# A nanobody interface on flavodoxin

The nanobody covers an arginine-rich patch on a flavodoxin from Alphaproteobacteria, formed mainly by the ends of two helices and the loops that follow them. All structures and outcomes here are predictions, and none has been checked by experiment.

Target sequence: MAEILVTWFSRSGSTEKAARALAQRLGADVAPIVTPVPYRGMRGFARGLWDSVRHRRPQIAIAADPTQYRLVVVGCPVWAGRPAAPLHTFLRRYGPRLRGLAAFCVSGSGAAYDGVFAEIADLAGHRPLATLSLAEREVTSGEAATSLTAFAGVLREALDLTVFKTGLDRPAGWRVDGPMPPERHEPHPAP

Starting nanobody: EVQLVESGGGLVKPGGSLRLSCAASGFTFSDYSLLWFRQAPGKEREFVSSIQRLGHYDYADSVKGRFTISRDNAKNSLYLQMNSLRAEDTAVYYCAAREFREGSGLDYDYIEYWGQGTLVTVSS

The predicted pose of the binder on its target:
Amino acid sequence: MAEILVTWFSRSGSTEKAARALAQRLGADVAPIVTPVPYRGMRGFARGLWDSVRHRRPQIAIAADPTQYRLVVVGCPVWAGRPAAPLHTFLRRYGPRLRGLAAFCVSGSGAAYDGVFAEIADLAGHRPLATLSLAEREVTSGEAATSLTAFAGVLREALDLTVFKTGLDRPAGWRVDGPMPPERHEPHPAP
Amino acid sequence: EVQLVESGGGLVKPGGSLRLSCAASGFTFSDYSLLWFRQAPGKEREFVSSIQRLGHYDYADSVKGRFTISRDNAKNSLYLQMNSLRAEDTAVYYCAAREFREGSGLDYDYIEYWGQGTLVTVSS
Repeated sequence: MAEILVTWFSRSGSTEKAARALAQRLGADVAPIVTPVPYRGMRGFARGLWDSVRHRRPQIAIAADPTQYRLVVVGCPVWAGRPAAPLHTFLRRYGPRLRGLAAFCVSGSGAAYDGVFAEIADLAGHRPLATLSLAEREVTSGEAATSLTAFAGVLREALDLTVFKTGLDRPAGWRVDGPMPPERHEPHPAP
Repeated sequence: EVQLVESGGGLVKPGGSLRLSCAASGFTFSDYSLLWFRQAPGKEREFVSSIQRLGHYDYADSVKGRFTISRDNAKNSLYLQMNSLRAEDTAVYYCAAREFREGSGLDYDYIEYWGQGTLVTVSS
């Protein structure tokens, strides 16, 4: 199992193409976020807009446990100026239990979409350590390669720096899946 | 000094109810996501429920429809209302807090603060 998971929702495949290209650069595992009721055709497009405006949480499935990864990279298209609705379901369910988070989005314009990433942070309960906004045409043409390589570099550097520190600084008796050590909460007077 | 103090555990019959509380001090409560975990004897600790700083919430499938999480930012308190209790709900219940920040989980466990735990026993 890799240290990094790249997970994404994609309606038309552009987000998937970017996600897979990023995962290759990172040596990451991949798991798409699948909706049992797909967003296909004009009805799927209208449903996507409606779900986004109404803050709907569509049902999703994913073939990996994202909480087991040190870093999870989430990707989605932008719908109505917001992250696509299937990512809302993912972030509400898993977000507070993700160790590290990074995010990218794909849109027609490739605008900065700071509001999309702010909403992703709010849904997850913590801020992504890095974000990337891509235009669909950059992804389909291959022009996104430079941005994806730079994004992967930022993420790998963050992991490399903290891996060494984590290995040296983890207190004795800490367990990833074990009971909390009692010495973490000492009784002290309030400040 | 940060403190998370659970209360409200005890012995209850199957089908009964308990309300757990977690009183927090020493940090800006409204900036944190809050979680409940539990650990049954001989089992690994498992996720029960979470409520994020903006009110988004989730539950483990095993407790959906029976447990309700809530927070009161004015009282710096987290709650878990547990209804229709079953023997398999017997565990030590822990409250937990996670700060809203970038990359915090990369160095340590994503949970910044843990409570001491409160025992819930569901038995005849």

Residues are numbered sequentially along each chain, not by an antibody scheme. All mutations are in the nanobody. Each mutant is built on and compared with the baseline, the best design up to that point.

## CDR2 and the target helix at Arg92

Valine in place of Ser50, together with tryptophan in place of Asp58, is computed to be unfavorable. In the baseline, Ser50 rests against target Pro96 and Asp58 against target Arg93. The mutant has no reliably predicted binding mode. Added bulk or the loss of an acid beside an arginine could be responsible.

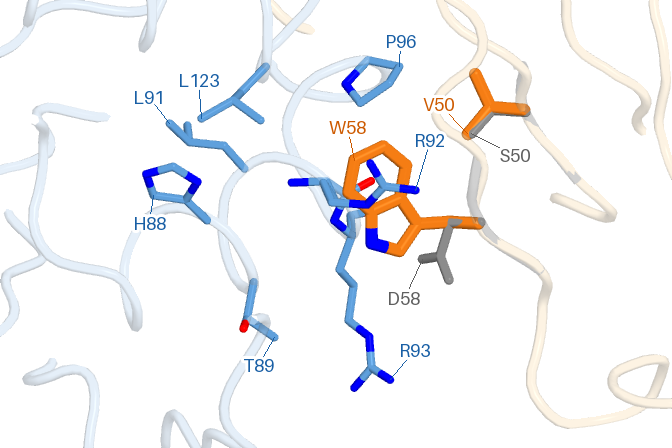
Valine in place of Ser50 and tryptophan in place of Asp58 near target Arg92, Arg93 and Pro96, with old side chains gray, new ones orange and target residues blue. Each close-up shows one of several predicted models, with close polar atoms joined by dashes; the discussion ignores those that don't recur across predictions.

Threonine in place of Tyr57 is also computed to be unfavorable. The tyrosine only grazes target Arg57 and Arg92, so its contacts do not explain why the mutant cannot be placed with confidence.

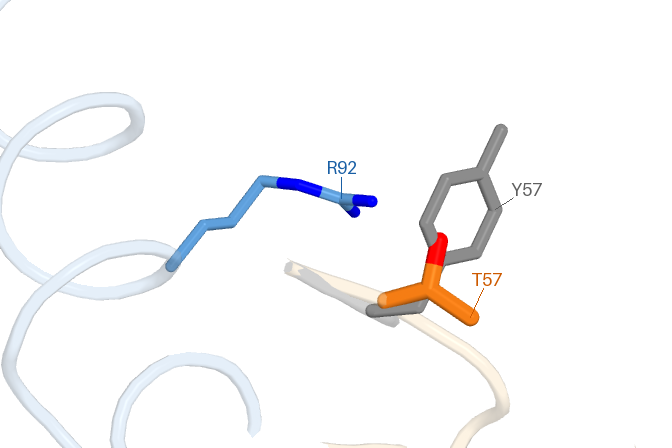
Threonine in place of Tyr57, beside target Arg92.

## CDR3 along the target loops

With glutamine in place of Leu106, the computed result is unfavorable. Leu106 lies against target Leu129, and the mutant has no dependable pose. A polar amide is probably a poor partner for that hydrophobic side chain.

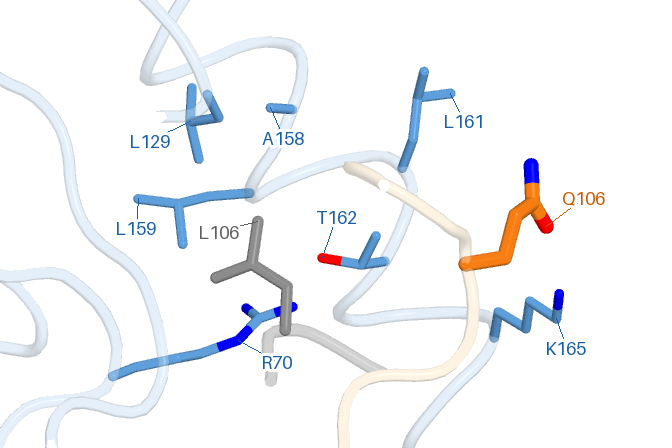
Glutamine in place of Leu106, near target Leu129, Leu159 and Thr162.

Lysine in place of Tyr110 is computed to be unfavorable. The tyrosine lies along target Arg97 and Arg99, whereas the mutant's position is uncertain. Aromatic rings pair well with arginine, and a lysine here is likely to be repelled.

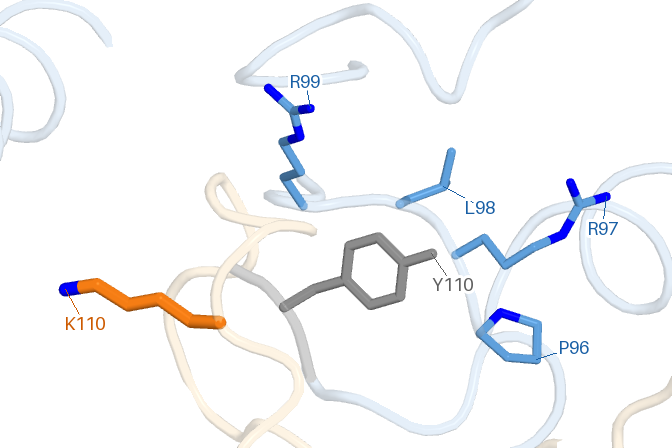
Lysine in place of Tyr110, near target Arg97 and Arg99.

A mutant with lysine in place of Leu106 and isoleucine in place of Asp109 is computed to be unfavorable. No convincing complex emerges. Asp109 only brushes target Arg170, Trp174 and Val176, so a charge replacing the leucine next to target Leu129 is the likelier cause, though the pair cannot be separated.

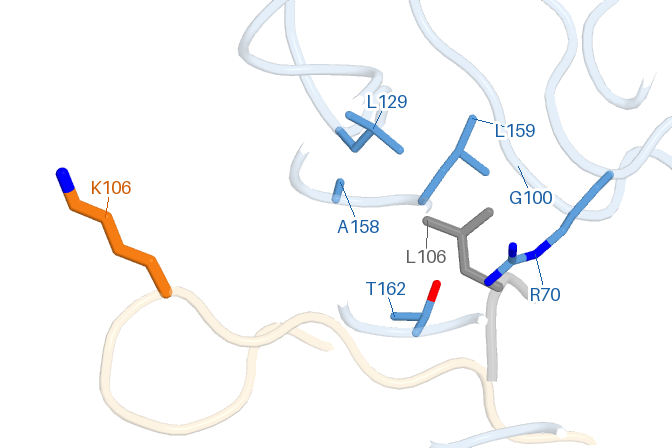
Lysine in place of Leu106, near target Arg70, Leu129 and Leu159.

Serine in place of Tyr108 is computed to be strongly favorable, and this mutant becomes the baseline. The tyrosine hardly reaches target Thr166 and Arg170, and the serine has no consistent partner, but the nanobody shifts. Its Ser33 takes over from Gln52 in hydrogen bonding to the backbone of target Gly125, Gln52 now leans on that glycine, and Asp58 gains contact with target Arg92. Removing a bulky, little-used ring may let the rest of the interface settle better.

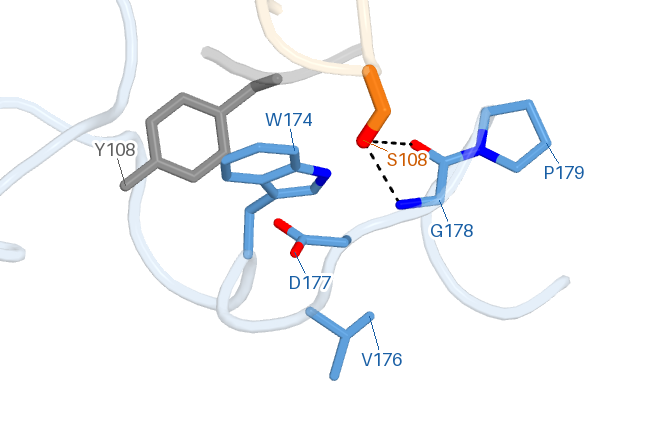
Serine in place of Tyr108, with target Trp174, Val176 and Pro179.

## Side chains facing the target's arginines

On its own, tryptophan in place of Asp58 is computed to be strongly unfavorable. The aspartate sits against target Arg92 and Arg93, and the mutant has no trustworthy pose. A small acid seems to suit this basic pair far better than a large neutral ring.

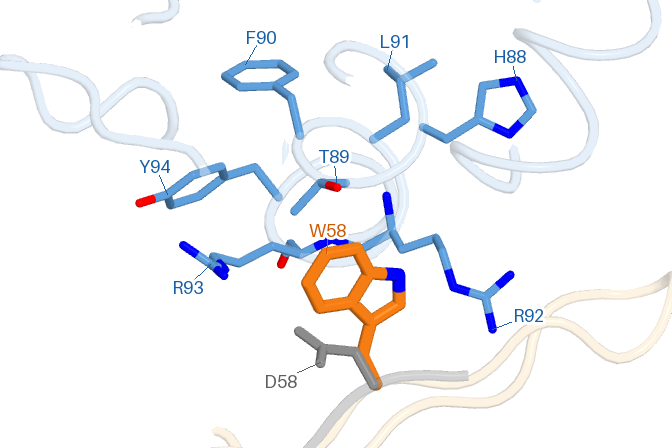
Tryptophan in place of Asp58, near target Arg92 and Arg93.

Combining aspartate in place of Leu106 with tryptophan in place of Tyr110 is computed to be strongly unfavorable. Leu106 contacts target Arg70, Gly100, Leu129 and Thr162, with a backbone hydrogen bond to Arg70, while the aspartate merely skims Thr162. The tryptophan keeps the contact with target Arg97 and adds Arg99. The nanobody also moves, undoing the contacts gained with Ser108. Losing the leucine looks the more damaging change, although neither is isolated.

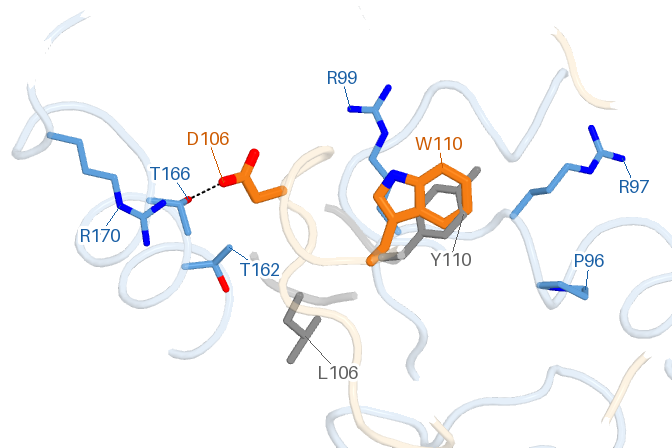
Aspartate in place of Leu106 and tryptophan in place of Tyr110, with target Arg97, Arg99 and Thr162.

For arginine in place of Glu102 plus lysine in place of Tyr110, the computed outcome is strongly unfavorable. Glu102 forms a salt bridge with target Arg127 and touches target Leu129, while Tyr110 meets target Arg97. Both mutations put positive charge beside an arginine, which may be why no firm pose is found.

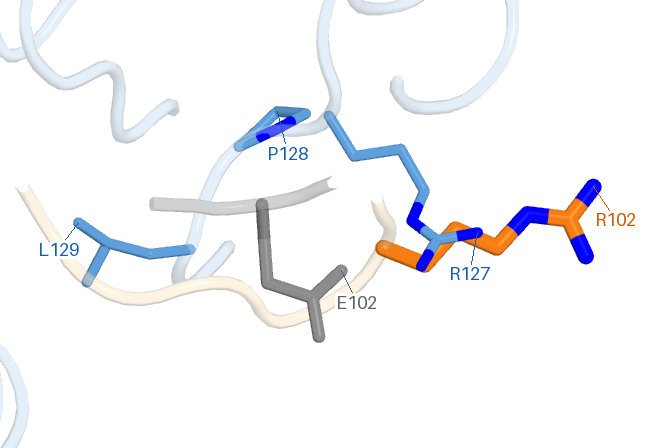
Arginine in place of Glu102, near target Arg127 and Leu129.

## The rim and center of the interface

Lysine in place of Arg53, with aspartate in place of Glu112, is computed to be favorable, and both join Ser108 in the baseline. The salt bridge from Arg53 to target Asp122 disappears, and neither Lys53 nor either acid at 112 has a lasting target contact, so local contacts do not explain the gain.

The benefit may come from a shift in pose, with neither mutation separately credited. Nanobody Leu35 reaches target Arg97, the Tyr57 backbone hydrogen bonds to target Arg57, and Gln52 trades its packing against target Gly125 for a hydrogen bond to that backbone. Nanobody Ser33 lets go of target Gly125, and Ser50 of target Pro96.

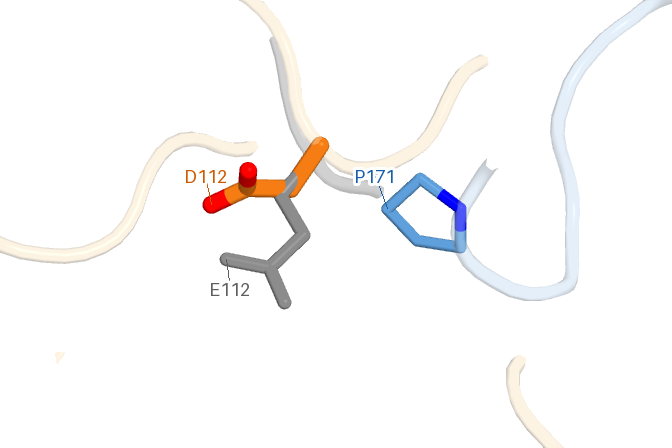
Aspartate in place of Glu112, with target Pro171.

Glutamine in place of Arg98 is computed to be strongly unfavorable. This nanobody arginine hydrogen bonds to target His126 and the backbones of target Pro96 and Leu98, and rests on the proline. The mutant cannot be placed reliably, probably because the shorter glutamine cannot span both loops.

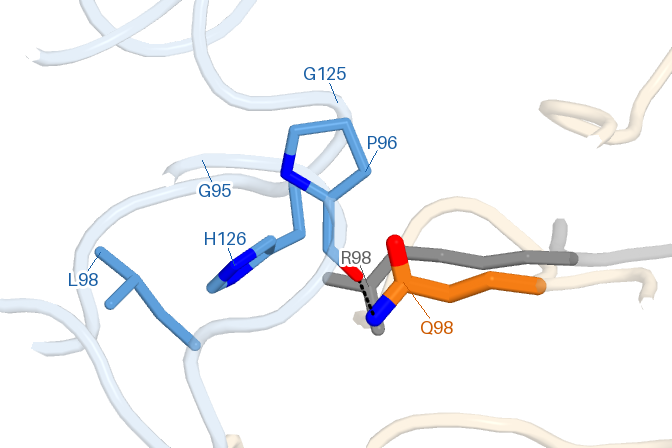
Glutamine in place of Arg98, near target Pro96, Leu98 and His126.

Together, arginine in place of Leu35 and proline in place of Tyr110 are computed to be strongly unfavorable. Both original residues touch target Arg97, and Tyr110 also meets target Arg99. The mutant's binding mode is unresolved. Charge repulsion, loss of the ring or a proline-distorted CDR3 could each contribute.

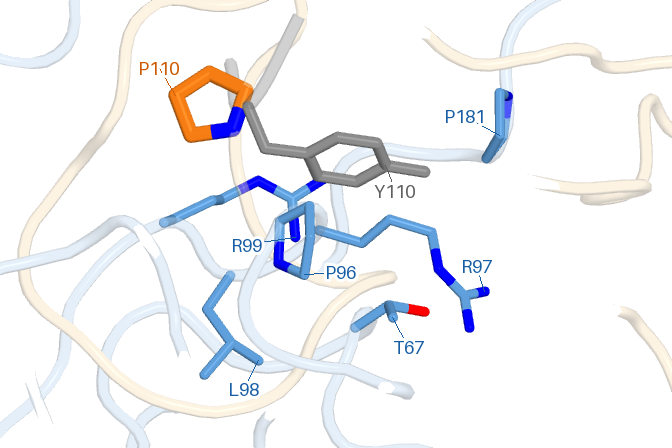
Proline in place of Tyr110, near target Arg97 and Arg99.

Pairing valine in place of Asp58 with alanine in place of Asp112 is computed to be strongly unfavorable. Asp58 now forms a salt bridge with target Arg93 as well as touching target Arg92, while Asp112 has no regular partner. The mutant lacks a credible pose. Losing the acid at 58 is the likelier cause, consistent with the tryptophan result.

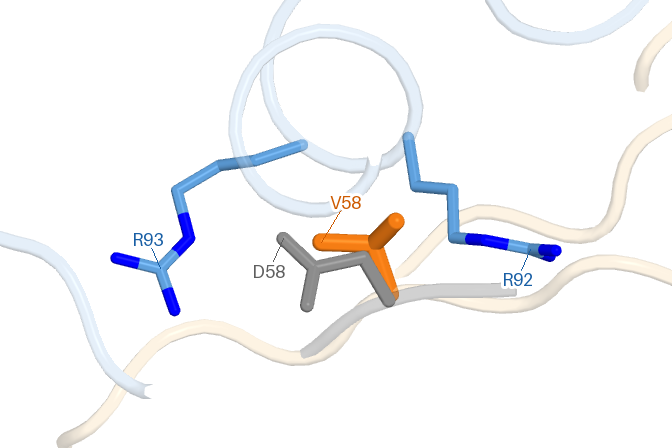
Valine in place of Asp58, beside target Arg92 and Arg93.

## Hydrogen bonds to the target backbone

The mutant with asparagine in place of Gln52 and arginine in place of Leu54 is computed to be strongly unfavorable. Gln52 lies on target Pro96 and bonds to the backbones of target Leu123 and Gly125, while Leu54 touches target Asp122. No dependable pose results, even though arginine could in principle pair with that acid. Asparagine may be too short or arginine too large.

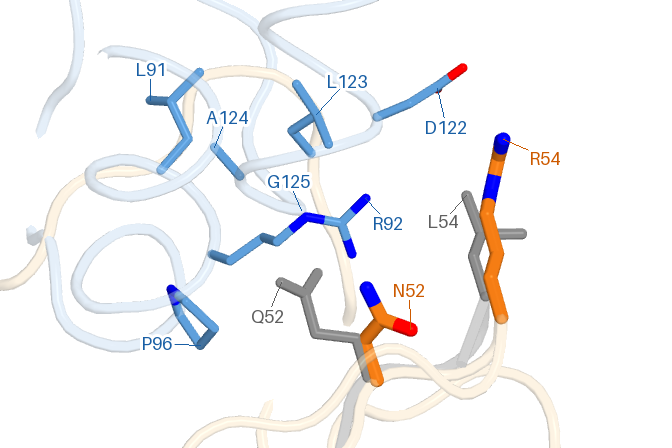
Asparagine in place of Gln52 and arginine in place of Leu54, near target Pro96, Asp122, Leu123 and Gly125.

With lysine in place of Asp107, the computed effect is strongly unfavorable. The main chains of Asp107 and target Arg99 share a hydrogen bond, but the lysine scarcely meets that residue. As the nanobody shifts, its Arg98 gains packing against target His126, but Phe100 loses packing against target Arg127, Arg101 loses it against target His126, and Ser108 loses a backbone hydrogen bond to target Arg99. Positive charge may push CDR3 away from this basic surface.

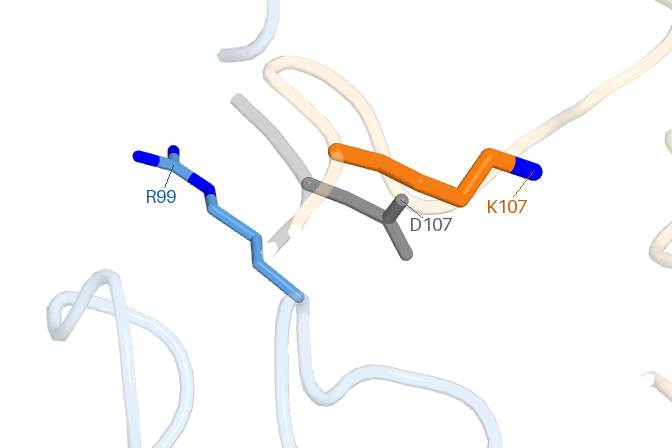
Lysine in place of Asp107, beside target Arg99.

## The whole interface

The best design of the series carries lysine in place of Arg53, serine in place of Tyr108 and aspartate in place of Glu112. It is computed to be far more favorable than the start, and its interface is predicted with confidence.

Final nanobody: EVQLVESGGGLVKPGGSLRLSCAASGFTFSDYSLLWFRQAPGKEREFVSSIQKLGHYDYADSVKGRFTISRDNAKNSLYLQMNSLRAEDTAVYYCAAREFREGSGLDSDYIDYWGQGTLVTVSS

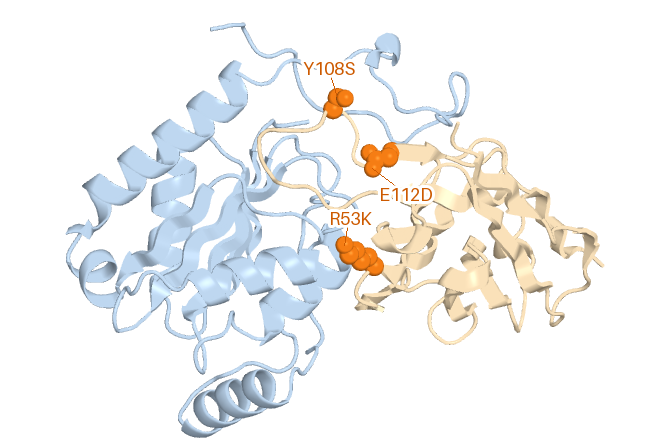
The final complex, with the target pale blue, the nanobody pale orange and side chains that differ from the start as orange spheres.

The predictions favor a binder that meets this target's arginines with acids and aromatic rings. Nanobody Asp58 pairs with target Arg93, and Glu102 with target Arg127. Nanobody Tyr110, Phe37, Phe47 and Leu35 gather around target Arg97. Position 106 does best with a hydrophobic leucine, lodged among target Leu71, Leu129, Leu159 and Thr162.

They also favor keeping long hydrogen-bond donors, Gln52 and especially Arg98, that reach the target backbone. CDR3 lies close to the target, with Phe100 against the target loop around His126 and main-chain hydrogen bonds from Arg101, Asp107 and Ser108. At 108, a small serine is much preferred to tyrosine, whereas the salt bridge from position 53 appears dispensable.

The predictions argue against positive charge at 107 or 110, polar or charged side chains at 106, nonpolar replacements for Asp58, and shortening Arg98 or Tyr57. Arginine at 35, 54 or 102 is also suspect, although each appears only alongside a second mutation.